# Mutations in a minibinder against a DUF559 domain-containing protein

The target, a DUF559 domain-containing protein from Hyphomicrobiales: MPHSNITPKTRERARKLRTELTRAEAKMWNLLRDFRPRGARFRRETPIGPYIADFAWLSKKVVIEVDGDSHETVAGRAHDNVRDAWMKDQGYTVLRFDNSDLIDAEDHVFLEIEKAISTYLDDH

The starting binder: SRRKEEFLRKAREILEEAGVDAERAFLVLRDDELDEEDLEAYLAVNVDEETKARIVKAWREYKAQ

Backbone model:
Amino acid sequence: MPHSNITPKTRERARKLRTELTRAEAKMWNLLRDFRPRGARFRRETPIGPYIADFAWLSKKVVIEVDGDSHETVAGRAHDNVRDAWMKDQGYTVLRFDNSDLIDAEDHVFLEIEKAISTYLDDH
Amino acid sequence: SRRKEEFLRKAREILEEAGVDAERAFLVLRDDELDEEDLEAYLAVNVDEETKARIVKAWREYKAQ
Repeated sequence: MPHSNITPKTRERARKLRTELTRAEAKMWNLLRDFRPRGARFRRETPIGPYIADFAWLSKKVVIEVDGDSHETVAGRAHDNVRDAWMKDQGYTVLRFDNSDLIDAEDHVFLEIEKAISTYLDDH
Repeated sequence: SRRKEEFLRKAREILEEAGVDAERAFLVLRDDELDEEDLEAYLAVNVDEETKARIVKAWREYKAQ
């Protein structure tokens, strides 16, 4: 006999993980928009070859990914490695951040991104 | 706008002739803030050179109006 208690609990966990990833992606988007006055042109959910990047500055070939819990599995890491290798072979710089980095350490995320793109930003 | 819809129709036709998924490309092509540098960067990794040239030409005609 099926026990629906396990299924509803699993479904609720999946919704919570998706909600947390969406919040981290929103934080990243707001952070990236702070670079727009300095010349940055990031787009969300950008197709690049066979993949869709979370965020991309196409003309400078910069990709930013926000990872949820699923990327901590062996299978998730293997898929990320193949994808990252392909993008790097095409000349892309790939920056990858965990969901928790955006929630708990946003200032460090900002500094790491700024360091990586500083040569493309408008001079002062 | 009607001119943007005409560009998107031309782009869809060109993409479909090249066997490229137009709905996927429209994630980029519908962006009102898209400039030519970003358009060319997107197309360089997603379509061949002939298809790129045709879409860039259609985009330039749309922007010149």

All structures were modelled, and each mutation's effect on binding was computed rather than measured.

## A53→S

The first candidate, A53→S, ranked about level with its parent, the starting design. Position 53, in the binder's fourth helix, made no steady target contact as alanine or serine, so the added hydroxyl had no partner across the interface. The parent was kept.

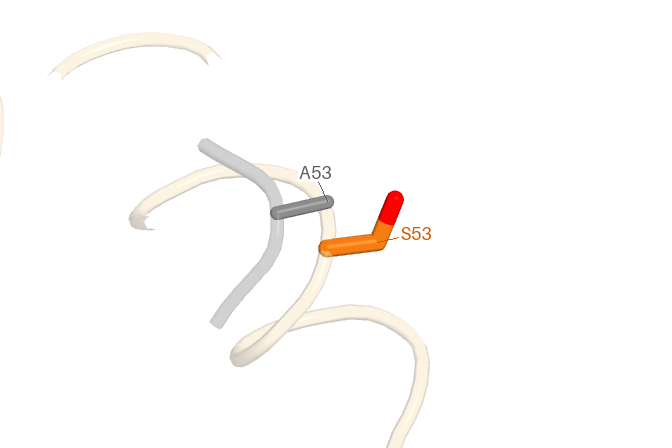
A53→S, with no target residue near enough to draw; close-ups show old side chains in gray, new ones in orange and target residues in blue. Here and below, any dashes link polar atoms that lie close in one sampled model; the description keeps to bonds found in a majority of the models.

## D35→E/D38→V/N46→M

D35→E/D38→V/N46→M underperformed in silico and was dropped. In the parent, loop residue D35 formed a salt bridge with target R41. In the third helix, D38 paired with target R43 and hydrogen-bonded to target S59, including its backbone, while N46 hydrogen-bonded to the backbone of target G49. Valine and methionine side chains cannot reproduce these polar interactions, a plausible cost. However, the candidate could not be placed reliably on the target, and no single mutation could be blamed.

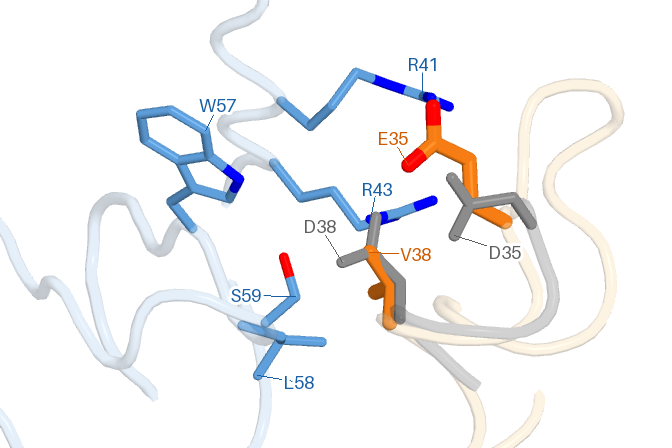
D38→V and D35→E laid onto the parent's pose, with target R41, R43, W57, L58 and S59.

## E40→Q

E40→Q left predicted binding essentially unchanged and was not adopted. Neither residue at this third-helix position engaged the target steadily, consistent with the charge being dispensable.

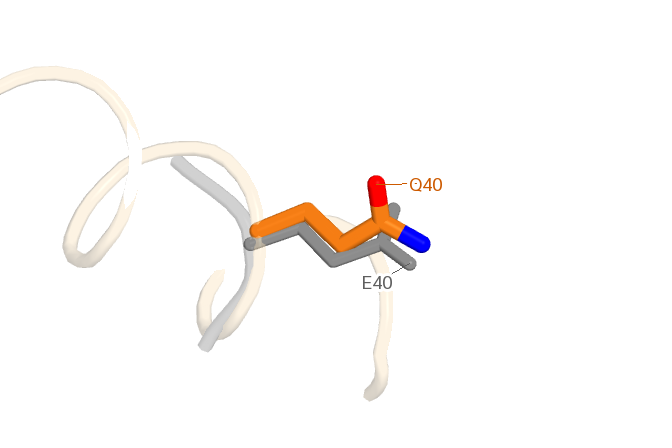
E40→Q, with no target residue close enough to be shown.

## D31→E

D31→E was predicted to weaken binding. The binder's loop residue D31 had rested against target R43 and formed a salt bridge with it, whereas the candidate's binding mode was uncertain. Glutamate keeps the charge but adds a methylene, suggesting that this pairing depended on reach as well as charge. Aspartate was retained.

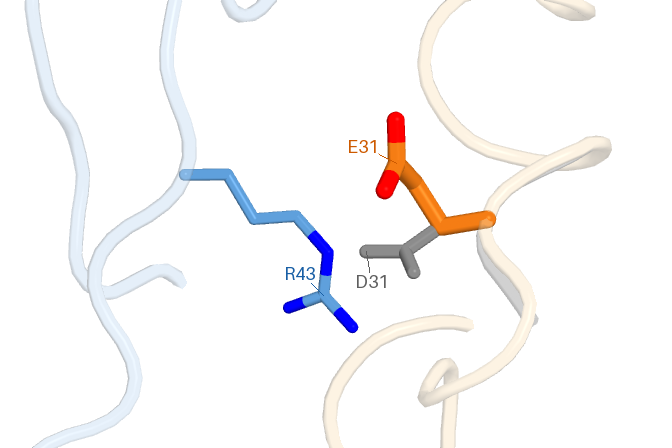
D31→E superimposed on the parent's pose, beside target R43.

## R24→K/D38→P

The pair R24→K/D38→P ranked lower and was discarded. R24, in the binder's second helix, had lain against target P47 and hydrogen-bonded to the backbone of target G49 and Y51. Lysine lacks the broad guanidinium group suited to bridging backbone carbonyls. Proline removed the carboxylate with which D38 engaged target R43 and S59, and may have strained the helix. Either mutation could have contributed, and no dependable pose emerged.

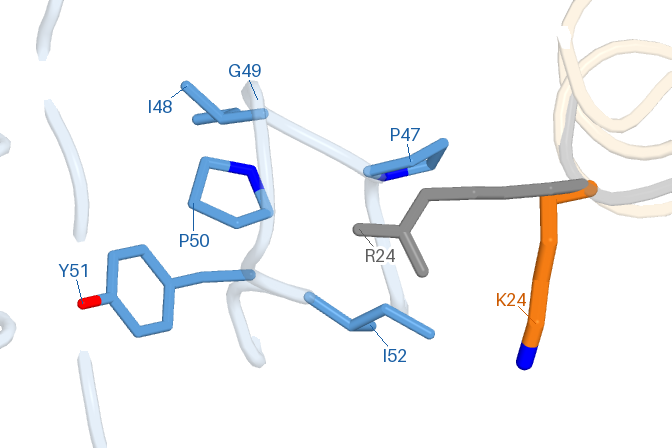
R24→K laid onto the parent's pose, with target P47, I48, G49, P50, Y51 and I52.

## V45→I

V45→I produced a predicted gain and became the parent. Valine, in the binder's third helix, had only grazed target I48, G49, Q90 and Y92, whereas isoleucine packed against target W86 and Q90. The extra carbon probably let a similarly branched, hydrophobic side chain reach a surface that valine had left poorly covered.

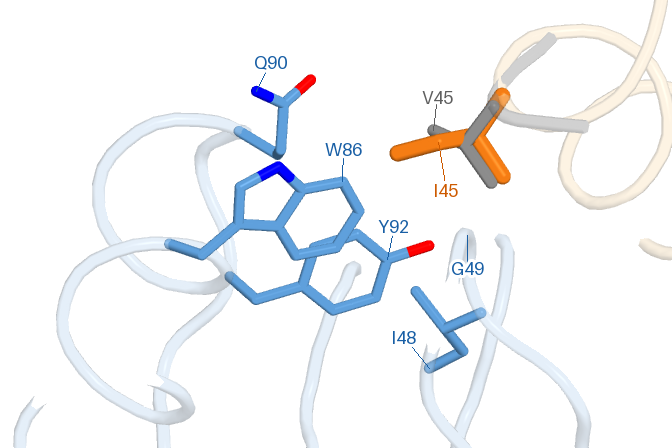
V45→I among target I48, G49, W86, Q90 and Y92.

## R24→E/E33→N/Y42→T

A large predicted loss followed R24→E/E33→N/Y42→T, and the parent stood. Glutamate could not donate the hydrogen bonds that R24 had made to target G49 and Y51. Asparagine removed the charge behind the salt bridge from loop residue E33 to target R36, and threonine replaced the third-helix ring that had covered target P47. The complex was not modelled with confidence, and these possible costs could not be separated.

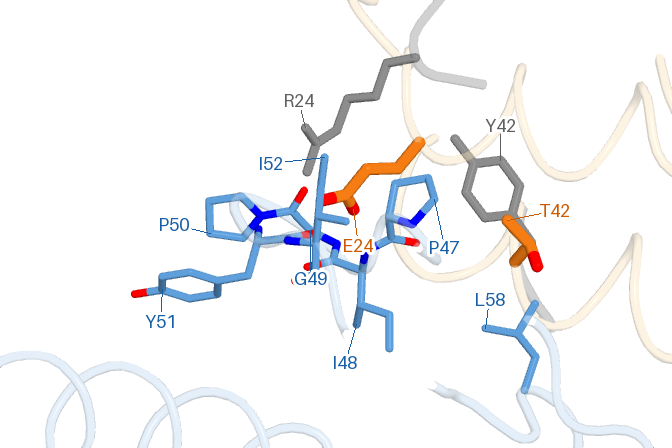
R24→E and Y42→T overlaid on the parent's pose, with target residues including P47, G49, Y51 and L58.

## L27→A/D31→Y/E37→D

L27→A/D31→Y/E37→D ranked far lower and was rejected. Binder L27, in the second helix, had packed against target P47, and E37, in the third, against target S59. Both were shortened, while tyrosine eliminated the charge that paired D31 with target R43. The earlier D31→E result made position 31 a reasonable suspect, but this candidate neither isolated it nor yielded a reliable pose.

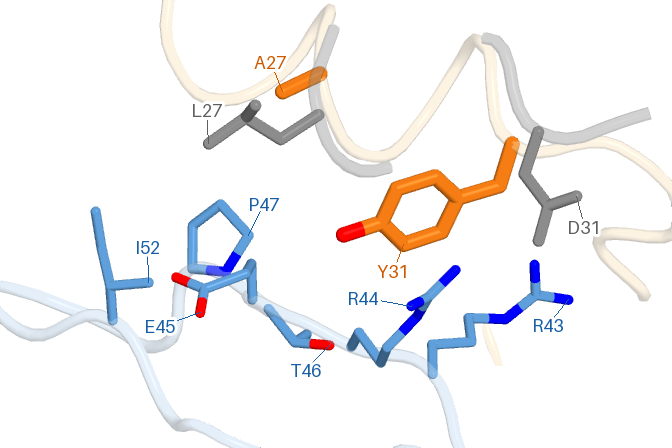
D31→Y and L27→A near target residues including R43, E45 and P47.

## Y42→P

Y42→P was predicted to weaken binding sharply and was set aside. The binder's tyrosine had packed against target P47, while the proline candidate had no well-defined placement. Proline offers much less surface and lacks the backbone NH needed within a helix, so both packing and local structure may have suffered.

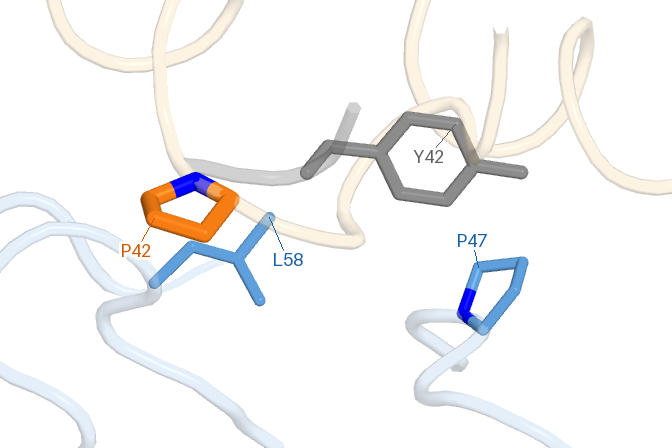
Y42→P beside target P47 and L58.

## L27→T

With L27→T, the ranking scarcely moved, and the parent was kept. Threonine only brushed target E45 and P47, where leucine had packed against P47. Binder V28 also lost its contact with P47, and D38 its hydrogen bond to the backbone of target S59. The tolerance of these losses suggested that a large hydrophobic residue was unnecessary at position 27.

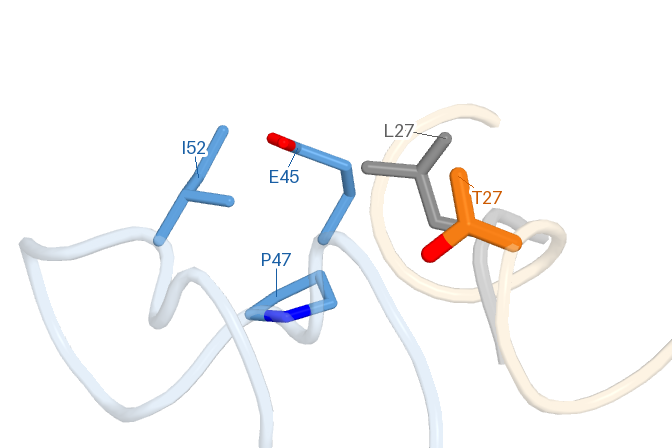
L27→T with target E45, P47 and I52.

## V20→Y/E50→D

V20→Y/E50→D outperformed the parent in silico and replaced it. Neither binder position, 20 in a loop or 50 in the fourth helix, contacted the target steadily before or after, and binder V28 lost its packing against target P47. The contacts therefore did not explain the gain, which could not be assigned to either mutation.

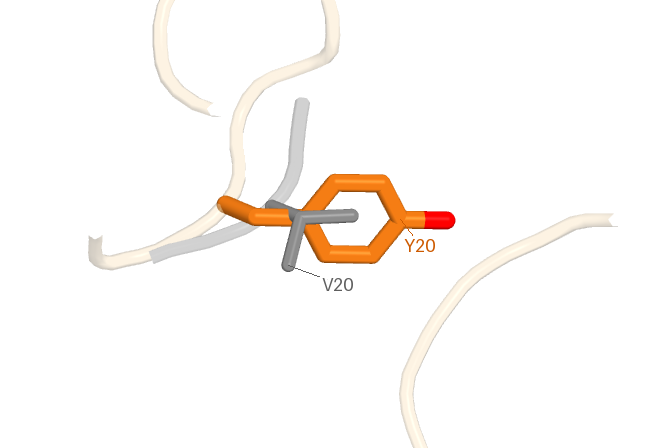
V20→Y, with no target residue within drawing range.

## L39→A

L39→A caused a large predicted loss and was not carried forward. Neither residue at this third-helix position touched the target steadily, yet neighbouring D38 lost its packing against target R43 and a salt bridge it made to target R41 in this parent. Leucine may have supported the binder's own fold and thereby positioned D38.

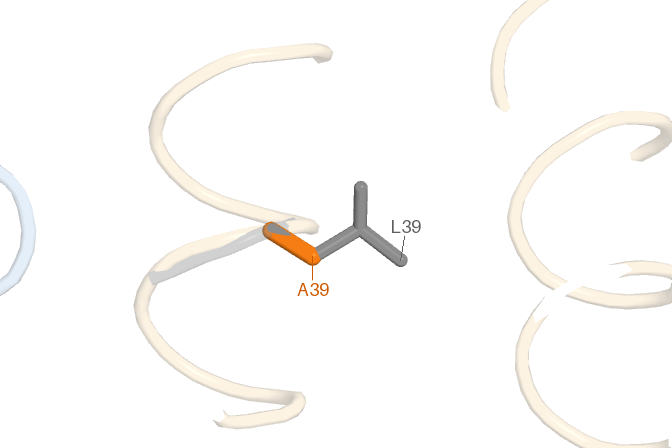
L39→A, with no target residue near enough to appear.

## Y42→F

Y42→F underperformed by a wide margin in silico, so the parent remained. Binder Y42 had packed against target P47 and L58, but the candidate gave no trustworthy pose. Only a hydroxyl was removed, and no hydrogen bond to the target had been identified for it, leaving the loss unexplained by the contacts.

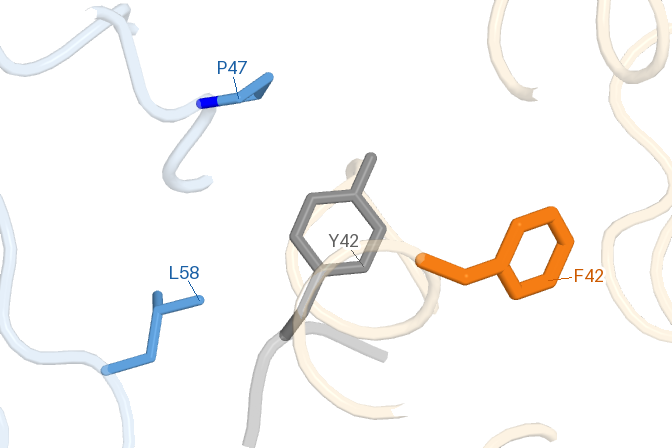
Y42→F laid onto the parent's pose, with target P47 and L58.

## L27→T/E37→D/Y42→F

L27→T/E37→D/Y42→F was predicted to strengthen binding and became the parent. F42 kept the ring's packing against target P47 and L58, while T27 only skimmed target E45 and P47, and D37 target S59. Elsewhere, binder I45 gained contact with target Y92 and N46 with target P47, although D38 lost its salt bridge to target R41.

Alone, Y42→F had ranked far lower, and L27→T had been neutral in an earlier parent, so the effect depended on context. The shorter side chains may have allowed the third helix to settle differently, but no one mutation could be credited.

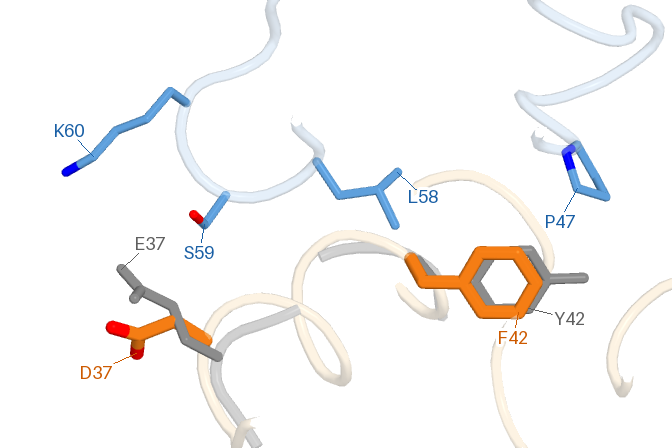
Y42→F and E37→D with target P47, L58, S59 and K60.

## F42→V

F42→V ranked far below the parent and was discarded. The binder's phenylalanine had spanned target P47 and L58, whereas the valine candidate could not be confidently positioned. Valine is hydrophobic but probably too short to cover both residues, and it favors helices less.

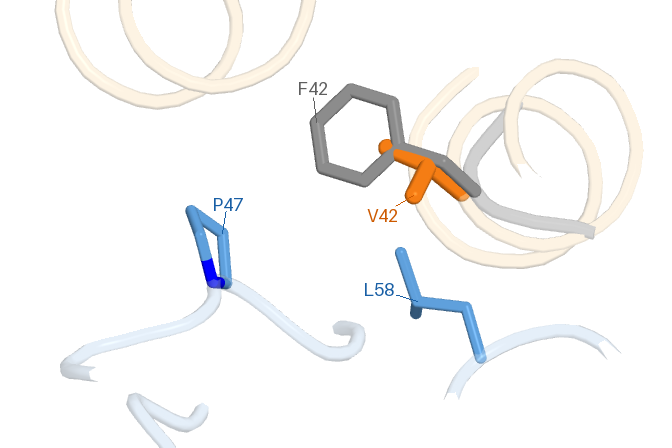
F42→V superimposed on the parent's pose, with target P47 and L58.

## E13→G/A25→L/A53→S

E13→G/A25→L/A53→S ranked higher and was adopted. In the binder's second helix, L25 packed against target P47, where alanine had made no steady contact. Positions 13, in the first helix, and 53 still had no steady target partner. Added hydrophobic contact was a plausible explanation, particularly as A53→S had earlier been neutral, but A25→L was not tested alone.

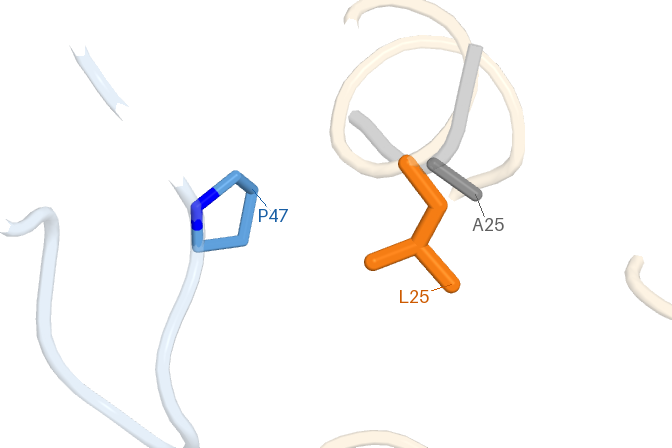
A25→L beside target P47.

## D35→A

D35→A yielded a predicted gain and was carried forward. Alanine gave up the salt bridge to target R41 and barely reached that residue, but binder D37 now paired with R41 and packed against target S59. Binder E33 lost its backbone hydrogen bond to R41, and D38 its packing against target R43. Removing one carboxylate from this acidic stretch may have eased repulsion and freed R41 for a better-placed partner.

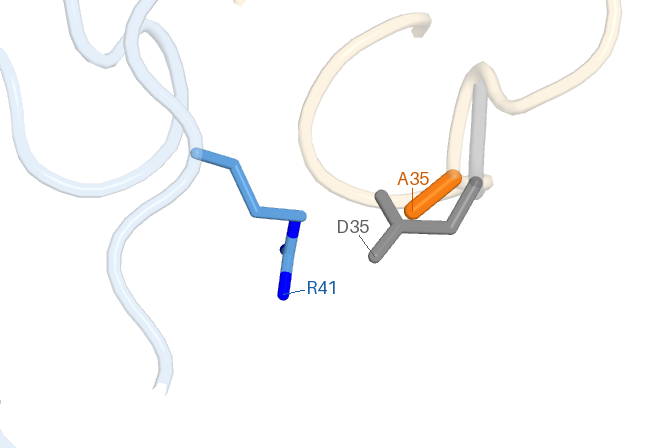
D35→A next to target R41.

## The final design and the target's preferences

The D35→A candidate was the best overall, ranking far above the start with a confidently predicted interface. It carried E13→G/V20→Y/A25→L/L27→T/D35→A/E37→D/Y42→F/V45→I/E50→D/A53→S.

Its sequence: SRRKEEFLRKARGILEEAGYDAERLFTVLRDDELAEDDLEAFLAINVDEDTKSRIVKAWREYKAQ

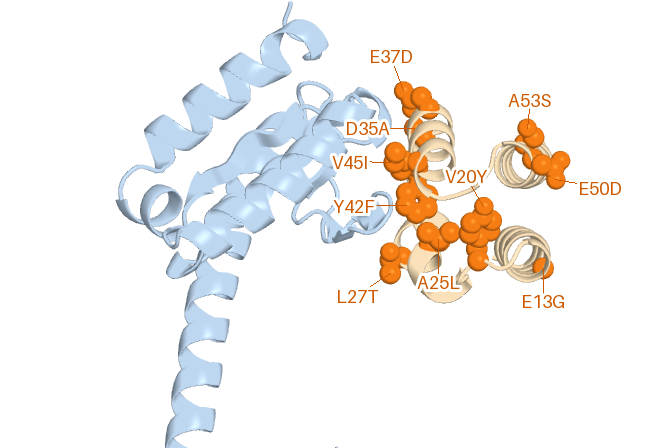
The final complex, with the target in pale blue, the binder in pale orange and side chains differing from the start as orange spheres.

The predictions favored hydrophobic packing from the binder's third helix: an aromatic ring at 42 against target T46, P47 and L58, A41 against L58, and isoleucine at 45 against I48, W86, Q90 and Y92. Phenylalanine at 42 was favored only alongside T27 and D37. L25 arrived with a gain, but its contact with target P47 was not evident in the final model.

Around this patch, the favored designs kept binder R24 and N46, which hydrogen-bonded to the backbone of target G49 and, respectively, Y51 and P47. Aspartates met the target's arginines, with D31 pairing with R43, and D37 and D38 with R41, while D38 also hydrogen-bonded to target S59. The evidence for R24, D38 and N46 came from modelled contacts and combined mutations only.

The predictions argued against lengthening binder D31, placing valine or proline at 42, or trimming L39 to alanine despite its lack of steady target contact. Once D37 was present, they preferred alanine to another aspartate at 35.